# Mutating an antibody Fv against a YdaS family helix-turn-helix protein

Target, from an unclassified Thioalkalivibrio: MFISDRMDAITYALKKTDGSAALARKLGMSRQRVDNWRRRGAIPEGRVIEVAQAIDCDPVELYQRNRPPQAPPDAQAPRAQA

Starting Fv: VH: QVQLQESGPGLVKPSETLSLTCTVSGGSLSDIDYSWGWIRQPPGKGLEWIGSIFAGVFTFYNPSLKSRVTISVDTSKNQFSLKMNSMTAADTAVYYCARTANGTWTGGRRVNRHDFDYWGQGTLVTVSS VL: QSALTQPPSVSGAPGQRVAISCTGSSALIGPRSPVHWYQQLPRTAPKLLIYGNSKRPSGVPDRFSGSQSGTSASLVITGLQPEDEADYFCQSILRRNYVHVFGTGTKVTVL

The starting Fv sat on a helical target patch made of I49, P59, V60 and Y63, bordered by Q53, D56, D58, E61, Q64 and R67. Numbering runs sequentially along each chain; binder residues carry VH or VL, and unlabelled residues are the target's. All structures and outcomes here were computed, and none was tested experimentally. Each mutant was built on, and compared with, the best design up to then, called the working design.

## 1. VH F54L, VL R96G, VL Y98F

VH F54 lay against V60 and Y63, and VL Y98 against P59 and V60. VL R96 formed a salt bridge with D56 and hydrogen-bonded to the Q53 backbone.

The predicted effect was negative. Leucine kept its partners and phenylalanine covered C57, D58 and P59, but glycine only grazed Q53. Losing arginine's polar bonds was a plausible cost.

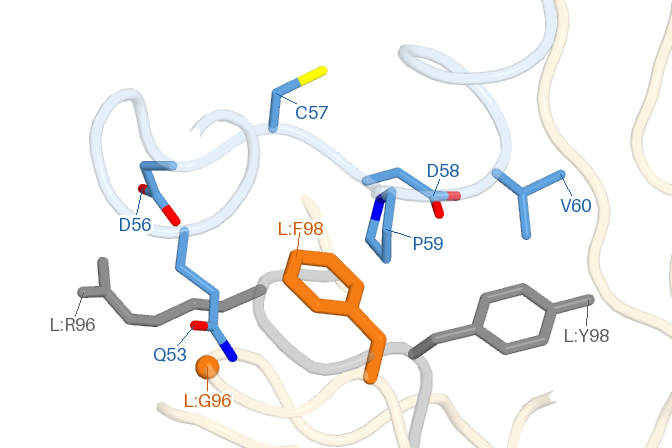
VL Y98F and VL R96G near Q53, D56, D58 and P59, with old side chains gray, new ones orange and target residues blue. In every panel, a dashed line is a polar contact in that particular model; the text counts only contacts that most of the models share.

## 2. VH I32G, VL I93L, VL Y98N

VH I32 touched Y63, Q64 and R67, and its backbone bonded to Q64. VL I93 had no steady partner; VL Y98 covered P59 and V60.

The prediction was essentially unchanged, so the starting Fv stayed. Glycine retained only the backbone bond, leucine brushed D58, and asparagine bonded to D58 while touching P59. Gains and losses may have cancelled.

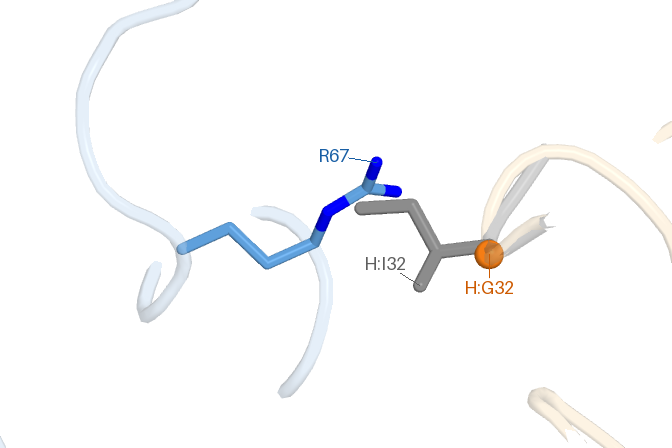
VH I32G near R67, with the old binder laid onto the new pose.

## 3. VH I32F, VH G103Y

Both original residues bonded to Q64 through their backbones, and VH I32 also touched Y63, Q64 and R67.

This mutant came out behind, with no reliably predicted pose. Either ring could have crowded the close approach to Q64.

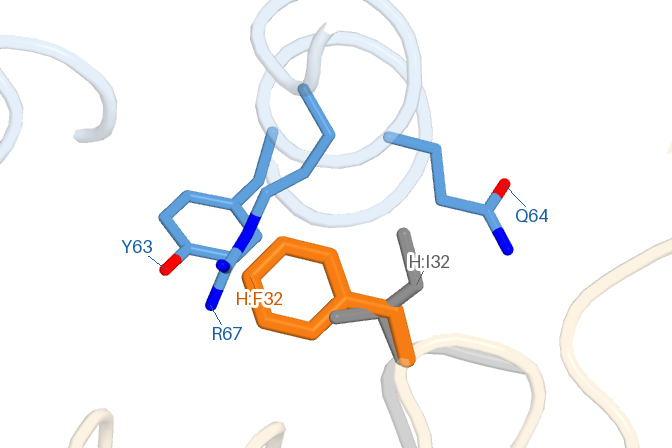
VH I32F near Y63, Q64 and R67, with the mutant laid onto the earlier pose.

## 4. VH A55L, VL R96Y

VH A55 rested on Y63, while VL R96 held D56 and the Q53 backbone.

The effect was predicted to be negative, and the complex could not be modelled confidently. Tyrosine cannot form arginine's salt bridge, and leucine may have needed too much room.

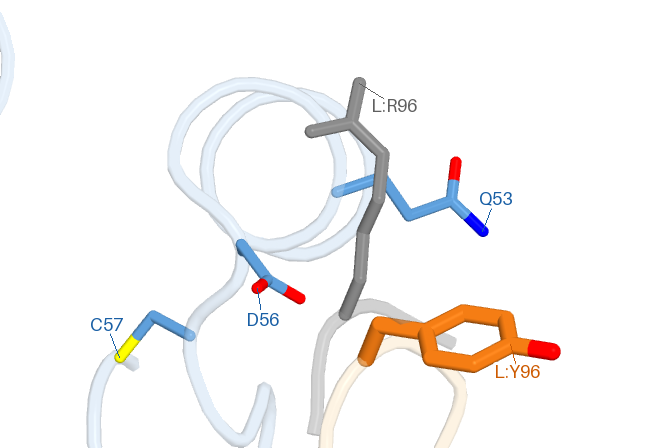
VL R96Y near Q53, D56 and C57.

## 5. VH I32V, VH R110Y

VH I32 lay along Y63, Q64 and R67. In CDR-H3, VH R110 paired with D58, touched E61 and bonded to Q64.

The pair came out ahead in the prediction and became the working design. Valine kept Y63, R67 and the backbone bond; tyrosine rested on E61. VH H114 now bonded to D58 and touched V60, perhaps compensating for the lost salt bridge.

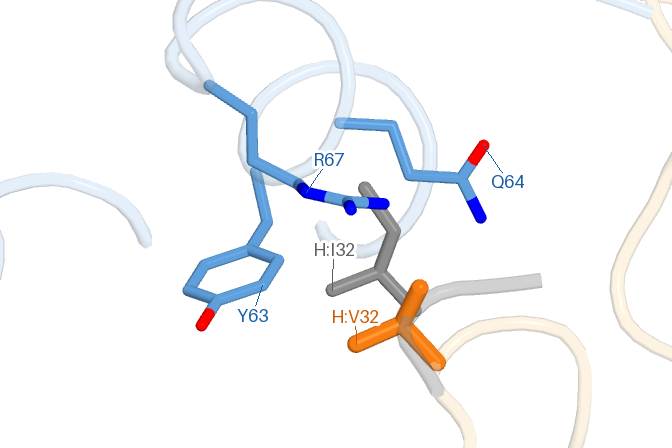
VH I32V beside Y63, Q64 and R67.

## 6. VH N102L, VH N112Y

VH N102 sat against V60, and VH N112 scarcely reached D58.

Here the predicted effect was negative. Leucine stayed on V60, and tyrosine reached F2 and I3 and bonded to E61. However, the pose shifted, and VH W105 lost its E61 contact and Q64 bond. The added bulk may have displaced the loop.

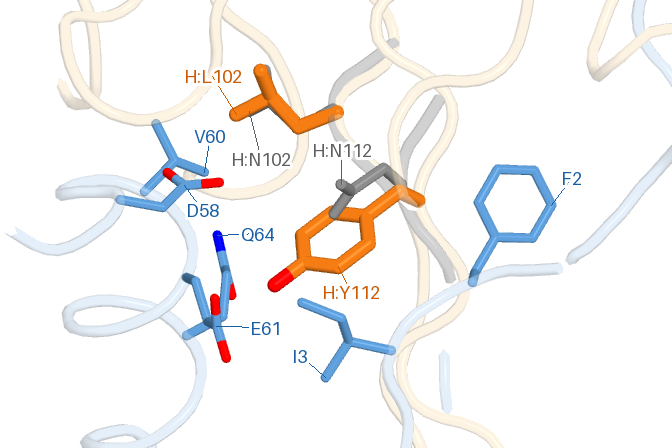
VH N112Y and VH N102L near F2, I3, V60 and E61, with the old binder laid onto the new pose.

## 7. VH V57R, VH F58L, VH N112Y

In CDR-H2, VH V57 had no steady partner and VH F58 covered I49 and Y63. VH N112 grazed D58.

The predicted effect was positive, and all three were carried forward. Arginine formed a salt bridge with E45, leucine kept I49 and Y63, and tyrosine bonded to E61. VH G103 and VH Y110 gained bonds to Q64. Engaging the two glutamates probably helped, and the tyrosine's return cast suspicion on VH N102L in mutant 6.

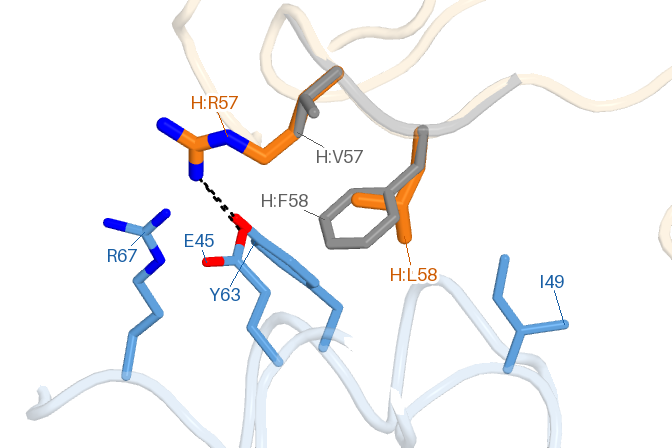
VH F58L and VH V57R near E45, I49 and Y63, with the old binder laid onto the new pose.

## 8. VH F60H, VL N97G

VH F60 covered I49 and P59, while VL N97 only skimmed Q53.

The mutant fell behind in the prediction. Histidine kept P59 alone, glycine had no steady contact, and VH V32 and VH Y110 lost their Q64 bonds. A smaller, polar ring probably suited the hydrophobic patch less well.

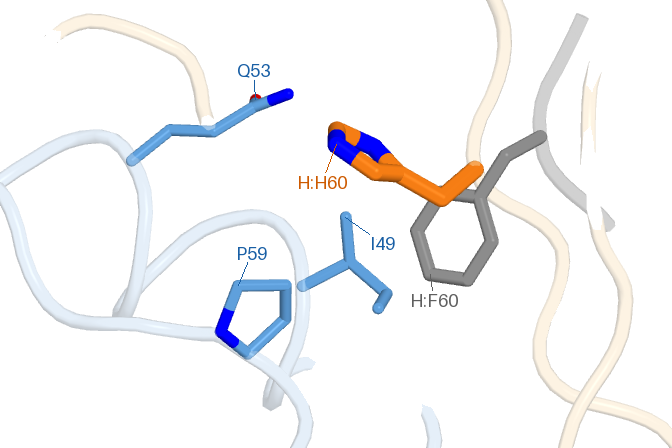
VH F60H near I49, Q53 and P59.

## 9. VH L58F, VH H114Y

VH L58 touched I49 and Y63; VH H114 bonded to D58 and touched V60.

Together they had a negative predicted effect. Both replacements kept those partners, so their own contacts did not explain it. VH R57 stopped resting on E45, possibly nudged by the larger neighbouring ring.

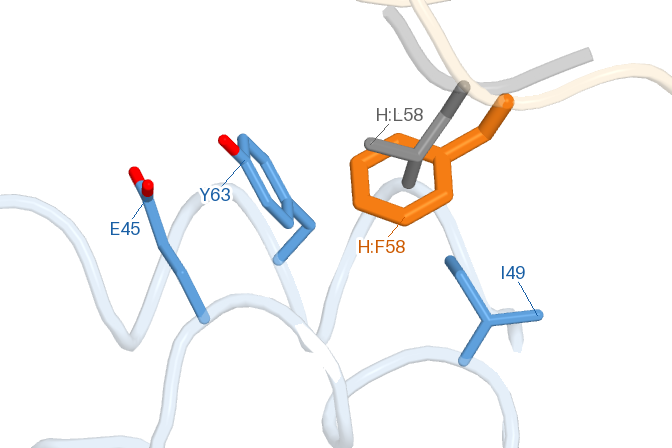
VH L58F near E45, I49 and Y63.

## 10. VH N102T, VH T106V

VH N102 touched V60, whereas VH T106 had no steady partner.

The prediction put this mutant behind. Valine made no lasting contact. Threonine kept V60 and bonded to Q64, but the VH G103 backbone bond to Q64 disappeared, suggesting that asparagine had supported the loop's shape.

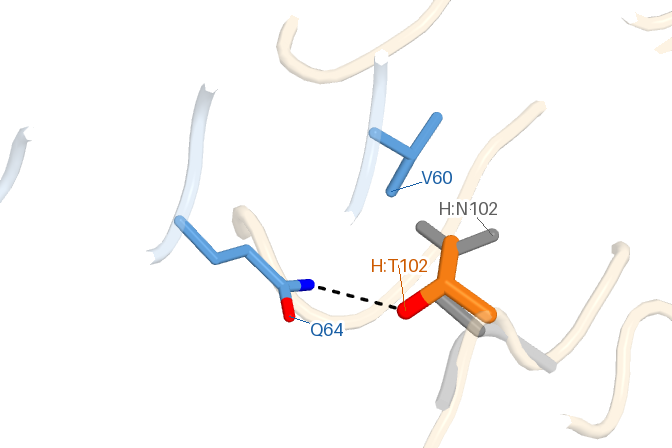
VH N102T beside V60 and Q64.

## 11. VH F54L, VL Y98N

VH F54 lay on V60 and Y63, and VL Y98 on P59 and V60.

This combination came out ahead in the prediction and became the working design. Leucine kept both partners, while asparagine only brushed P59 and V60. VL R32 gained a salt bridge with D56 and no longer sat near the like-charged K16. Removing bulk may have let the Fv settle better. Both mutations had appeared earlier without a gain, so context evidently mattered.

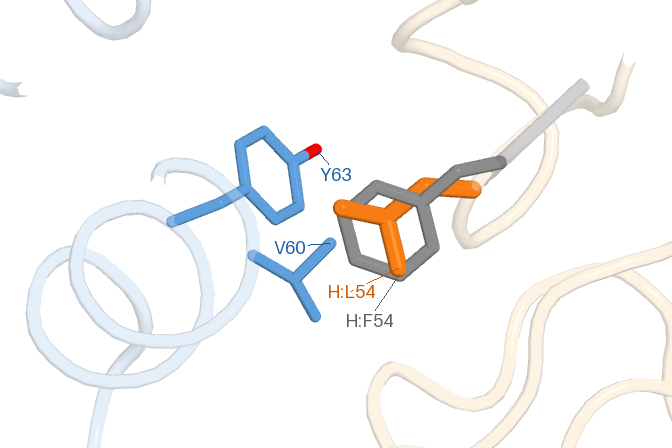
VH F54L against V60 and Y63.

## 12. VH L58F, VH Y110R, VH Y112N

These reversions replaced VH L58 on I49 and Y63, VH Y110 on E61 and Q64, and VH Y112 on D58 and E61.

Their predicted effect was negative. Arginine paired with D58 and E61, but asparagine lost contact, phenylalanine traded I49 for E45, and VH H114 left D58 and V60. The salt bridges apparently could not make up for those losses.

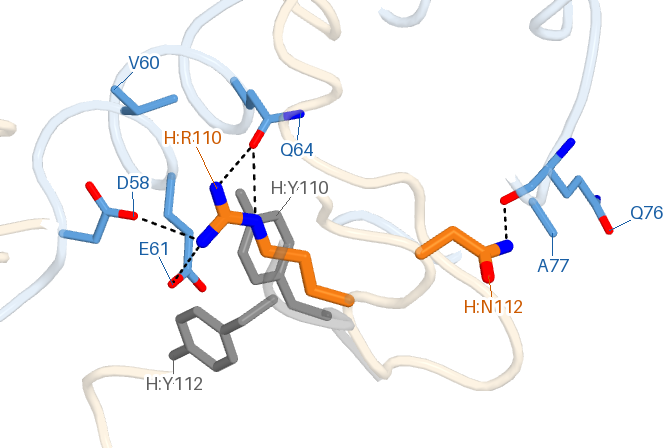
VH Y110R and VH Y112N near D58, V60, E61 and Q64.

## 13. VH N102L, VH H114Y

Both original residues touched V60, and VH H114 also bonded to D58.

The mutant came out far behind in the prediction. Those contacts survived, but VH V32, VH G103 and VH W105 all lost interactions with Q64. Bulkier side chains at V60 may have pushed the loops off Q64.

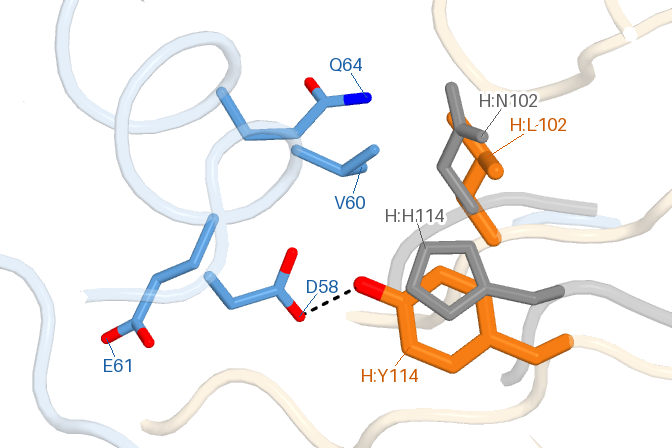
VH H114Y and VH N102L near D58, V60, E61 and Q64.

## 14. VH R57Y, VH F60I, VH Y118S

VH R57 paired with E45, and VH F60 covered I49, P59 and V60. VH Y118 touched Q81 in the target's C-terminal tail.

The predicted effect was negative. Tyrosine touched E45 and Y63 without a salt bridge, isoleucine only grazed P59 and V60, and serine lost Q81 as the pose shifted. Lost charge pairing and thinner hydrophobic cover were both plausible causes.

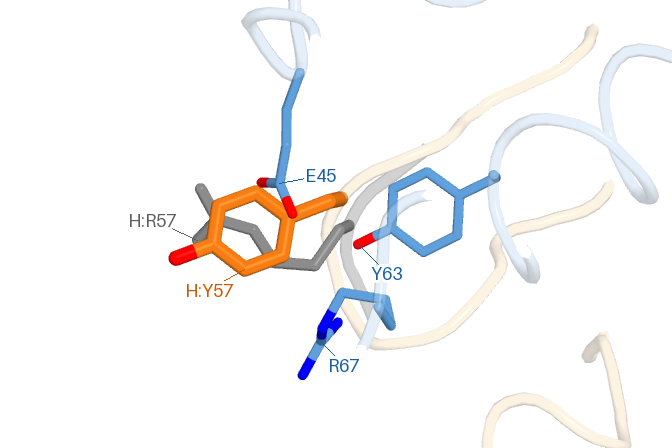
VH R57Y near E45, Y63 and R67.

## 15. VH L58I, VH Y118F, VL P57Y

VH L58 touched I49 and Y63. At the tail, VH Y118 met Q81 and VL P57 met P78 and R79.

The predicted effect was roughly neutral, and the working design stayed. Isoleucine kept both partners and added E45. The pose shifted and neither new ring held the tail, suggesting that tail contacts contributed little.

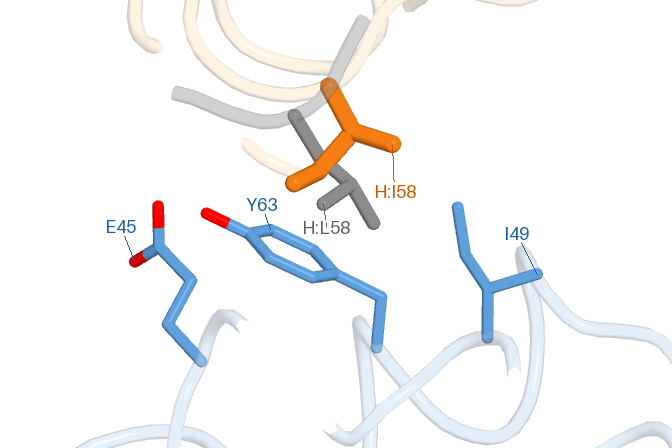
VH L58I near E45, I49 and Y63.

## 16. VH D33G, VH Y112K

VH D33 lightly touched Q64 and P73. VH Y112 rested on D58 and bonded to E61.

This pair ended up behind in the prediction. Glycine kept the faint contacts, but lysine found no steady partner despite the nearby acids. Tyrosine's shape probably served better here than a flexible positive charge.

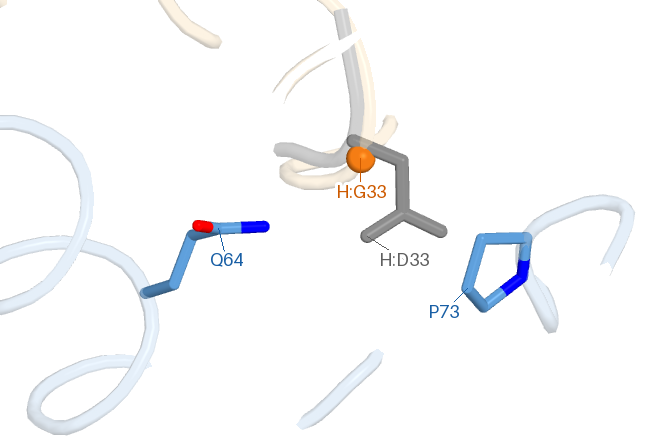
VH D33G near Q64 and P73.

## 17. VH L54F, VH F60Y, VH Y118D

VH L54 touched V60 and Y63, VH F60 covered I49, P59 and V60, and VH Y118 met Q81.

The predicted effect was strongly negative. Phenylalanine kept leucine's partners, tyrosine lost V60, and aspartate lost Q81. VH V32 and VH W105 no longer rested on Q64. Extra bulk and a hydroxyl at the hydrophobic patch may have disturbed the fit.

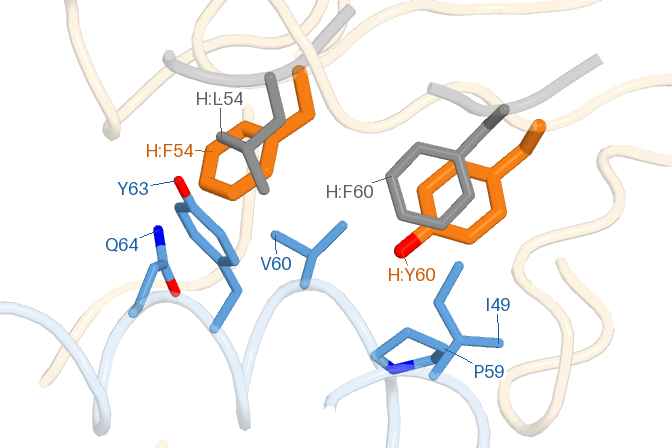
VH F60Y and VH L54F near I49, P59, V60, Y63 and Q64.

## 18. VH L58Y, VH N102L, VL Y51W

VH L58 touched I49 and Y63, VH N102 touched V60, and framework residue VL Y51 rested on P78.

The prediction placed this mutant far behind. Tyrosine kept I49 and Y63, leucine added Q64 to V60, and tryptophan lost P78. The pose shifted and the VH G103 bond to Q64 broke, again consistent with crowding.

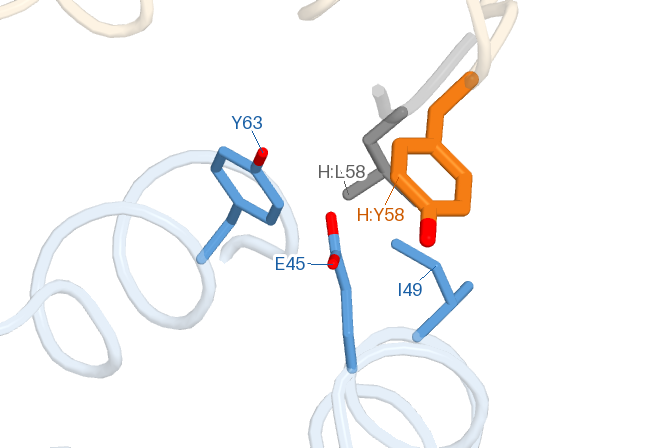
VH L58Y near E45, I49 and Y63.

## The final design and what the target favored

Mutant 11 was the best overall, far ahead of the start in the prediction and with a confidently modelled interface. It carried VH I32V, F54L, V57R, F58L, R110Y and N112Y, plus VL Y98N.

Final Fv: VH: QVQLQESGPGLVKPSETLSLTCTVSGGSLSDVDYSWGWIRQPPGKGLEWIGSILAGRLTFYNPSLKSRVTISVDTSKNQFSLKMNSMTAADTAVYYCARTANGTWTGGRYVYRHDFDYWGQGTLVTVSS VL: QSALTQPPSVSGAPGQRVAISCTGSSALIGPRSPVHWYQQLPRTAPKLLIYGNSKRPSGVPDRFSGSQSGTSASLVITGLQPEDEADYFCQSILRRNNVHVFGTGTKVTVL

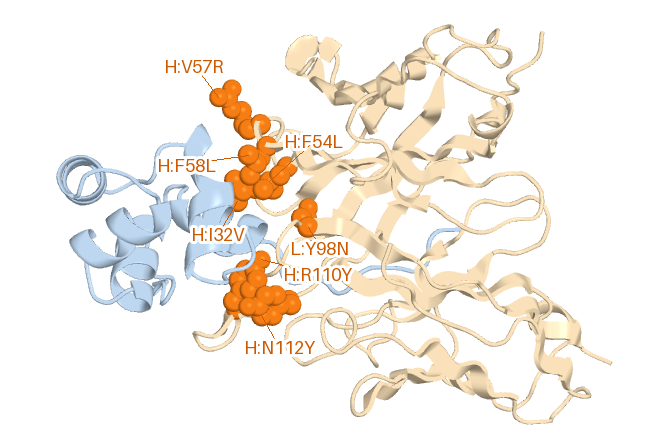
The final complex, with the target pale blue, the binder pale orange and mutated side chains as orange spheres.

Mutations always came in groups, so preferences at single positions are inferences. Over I49, P59, V60 and Y63, the predictions favored phenylalanine at VH 60, leucine at VH 54, and leucine or isoleucine at VH 58. Around Q64, they favored backbone bonds from VH V32 and VH G103, with asparagine at VH 102 and VH W105 alongside.

The acidic rim suited arginine at VH 57 for E45, tyrosines at VH 110 and VH 112 for E61, and histidine at VH 114 for D58. VL R32 and VL R95 paired with D56, while VL R96 and VL N97 met Q53. Tail contacts looked dispensable.

The predictions argued against leucine at VH 102, tyrosine at VH 114, aromatics at VH 58, replacing VH F60 or VL R96, and adding bulk near Q64.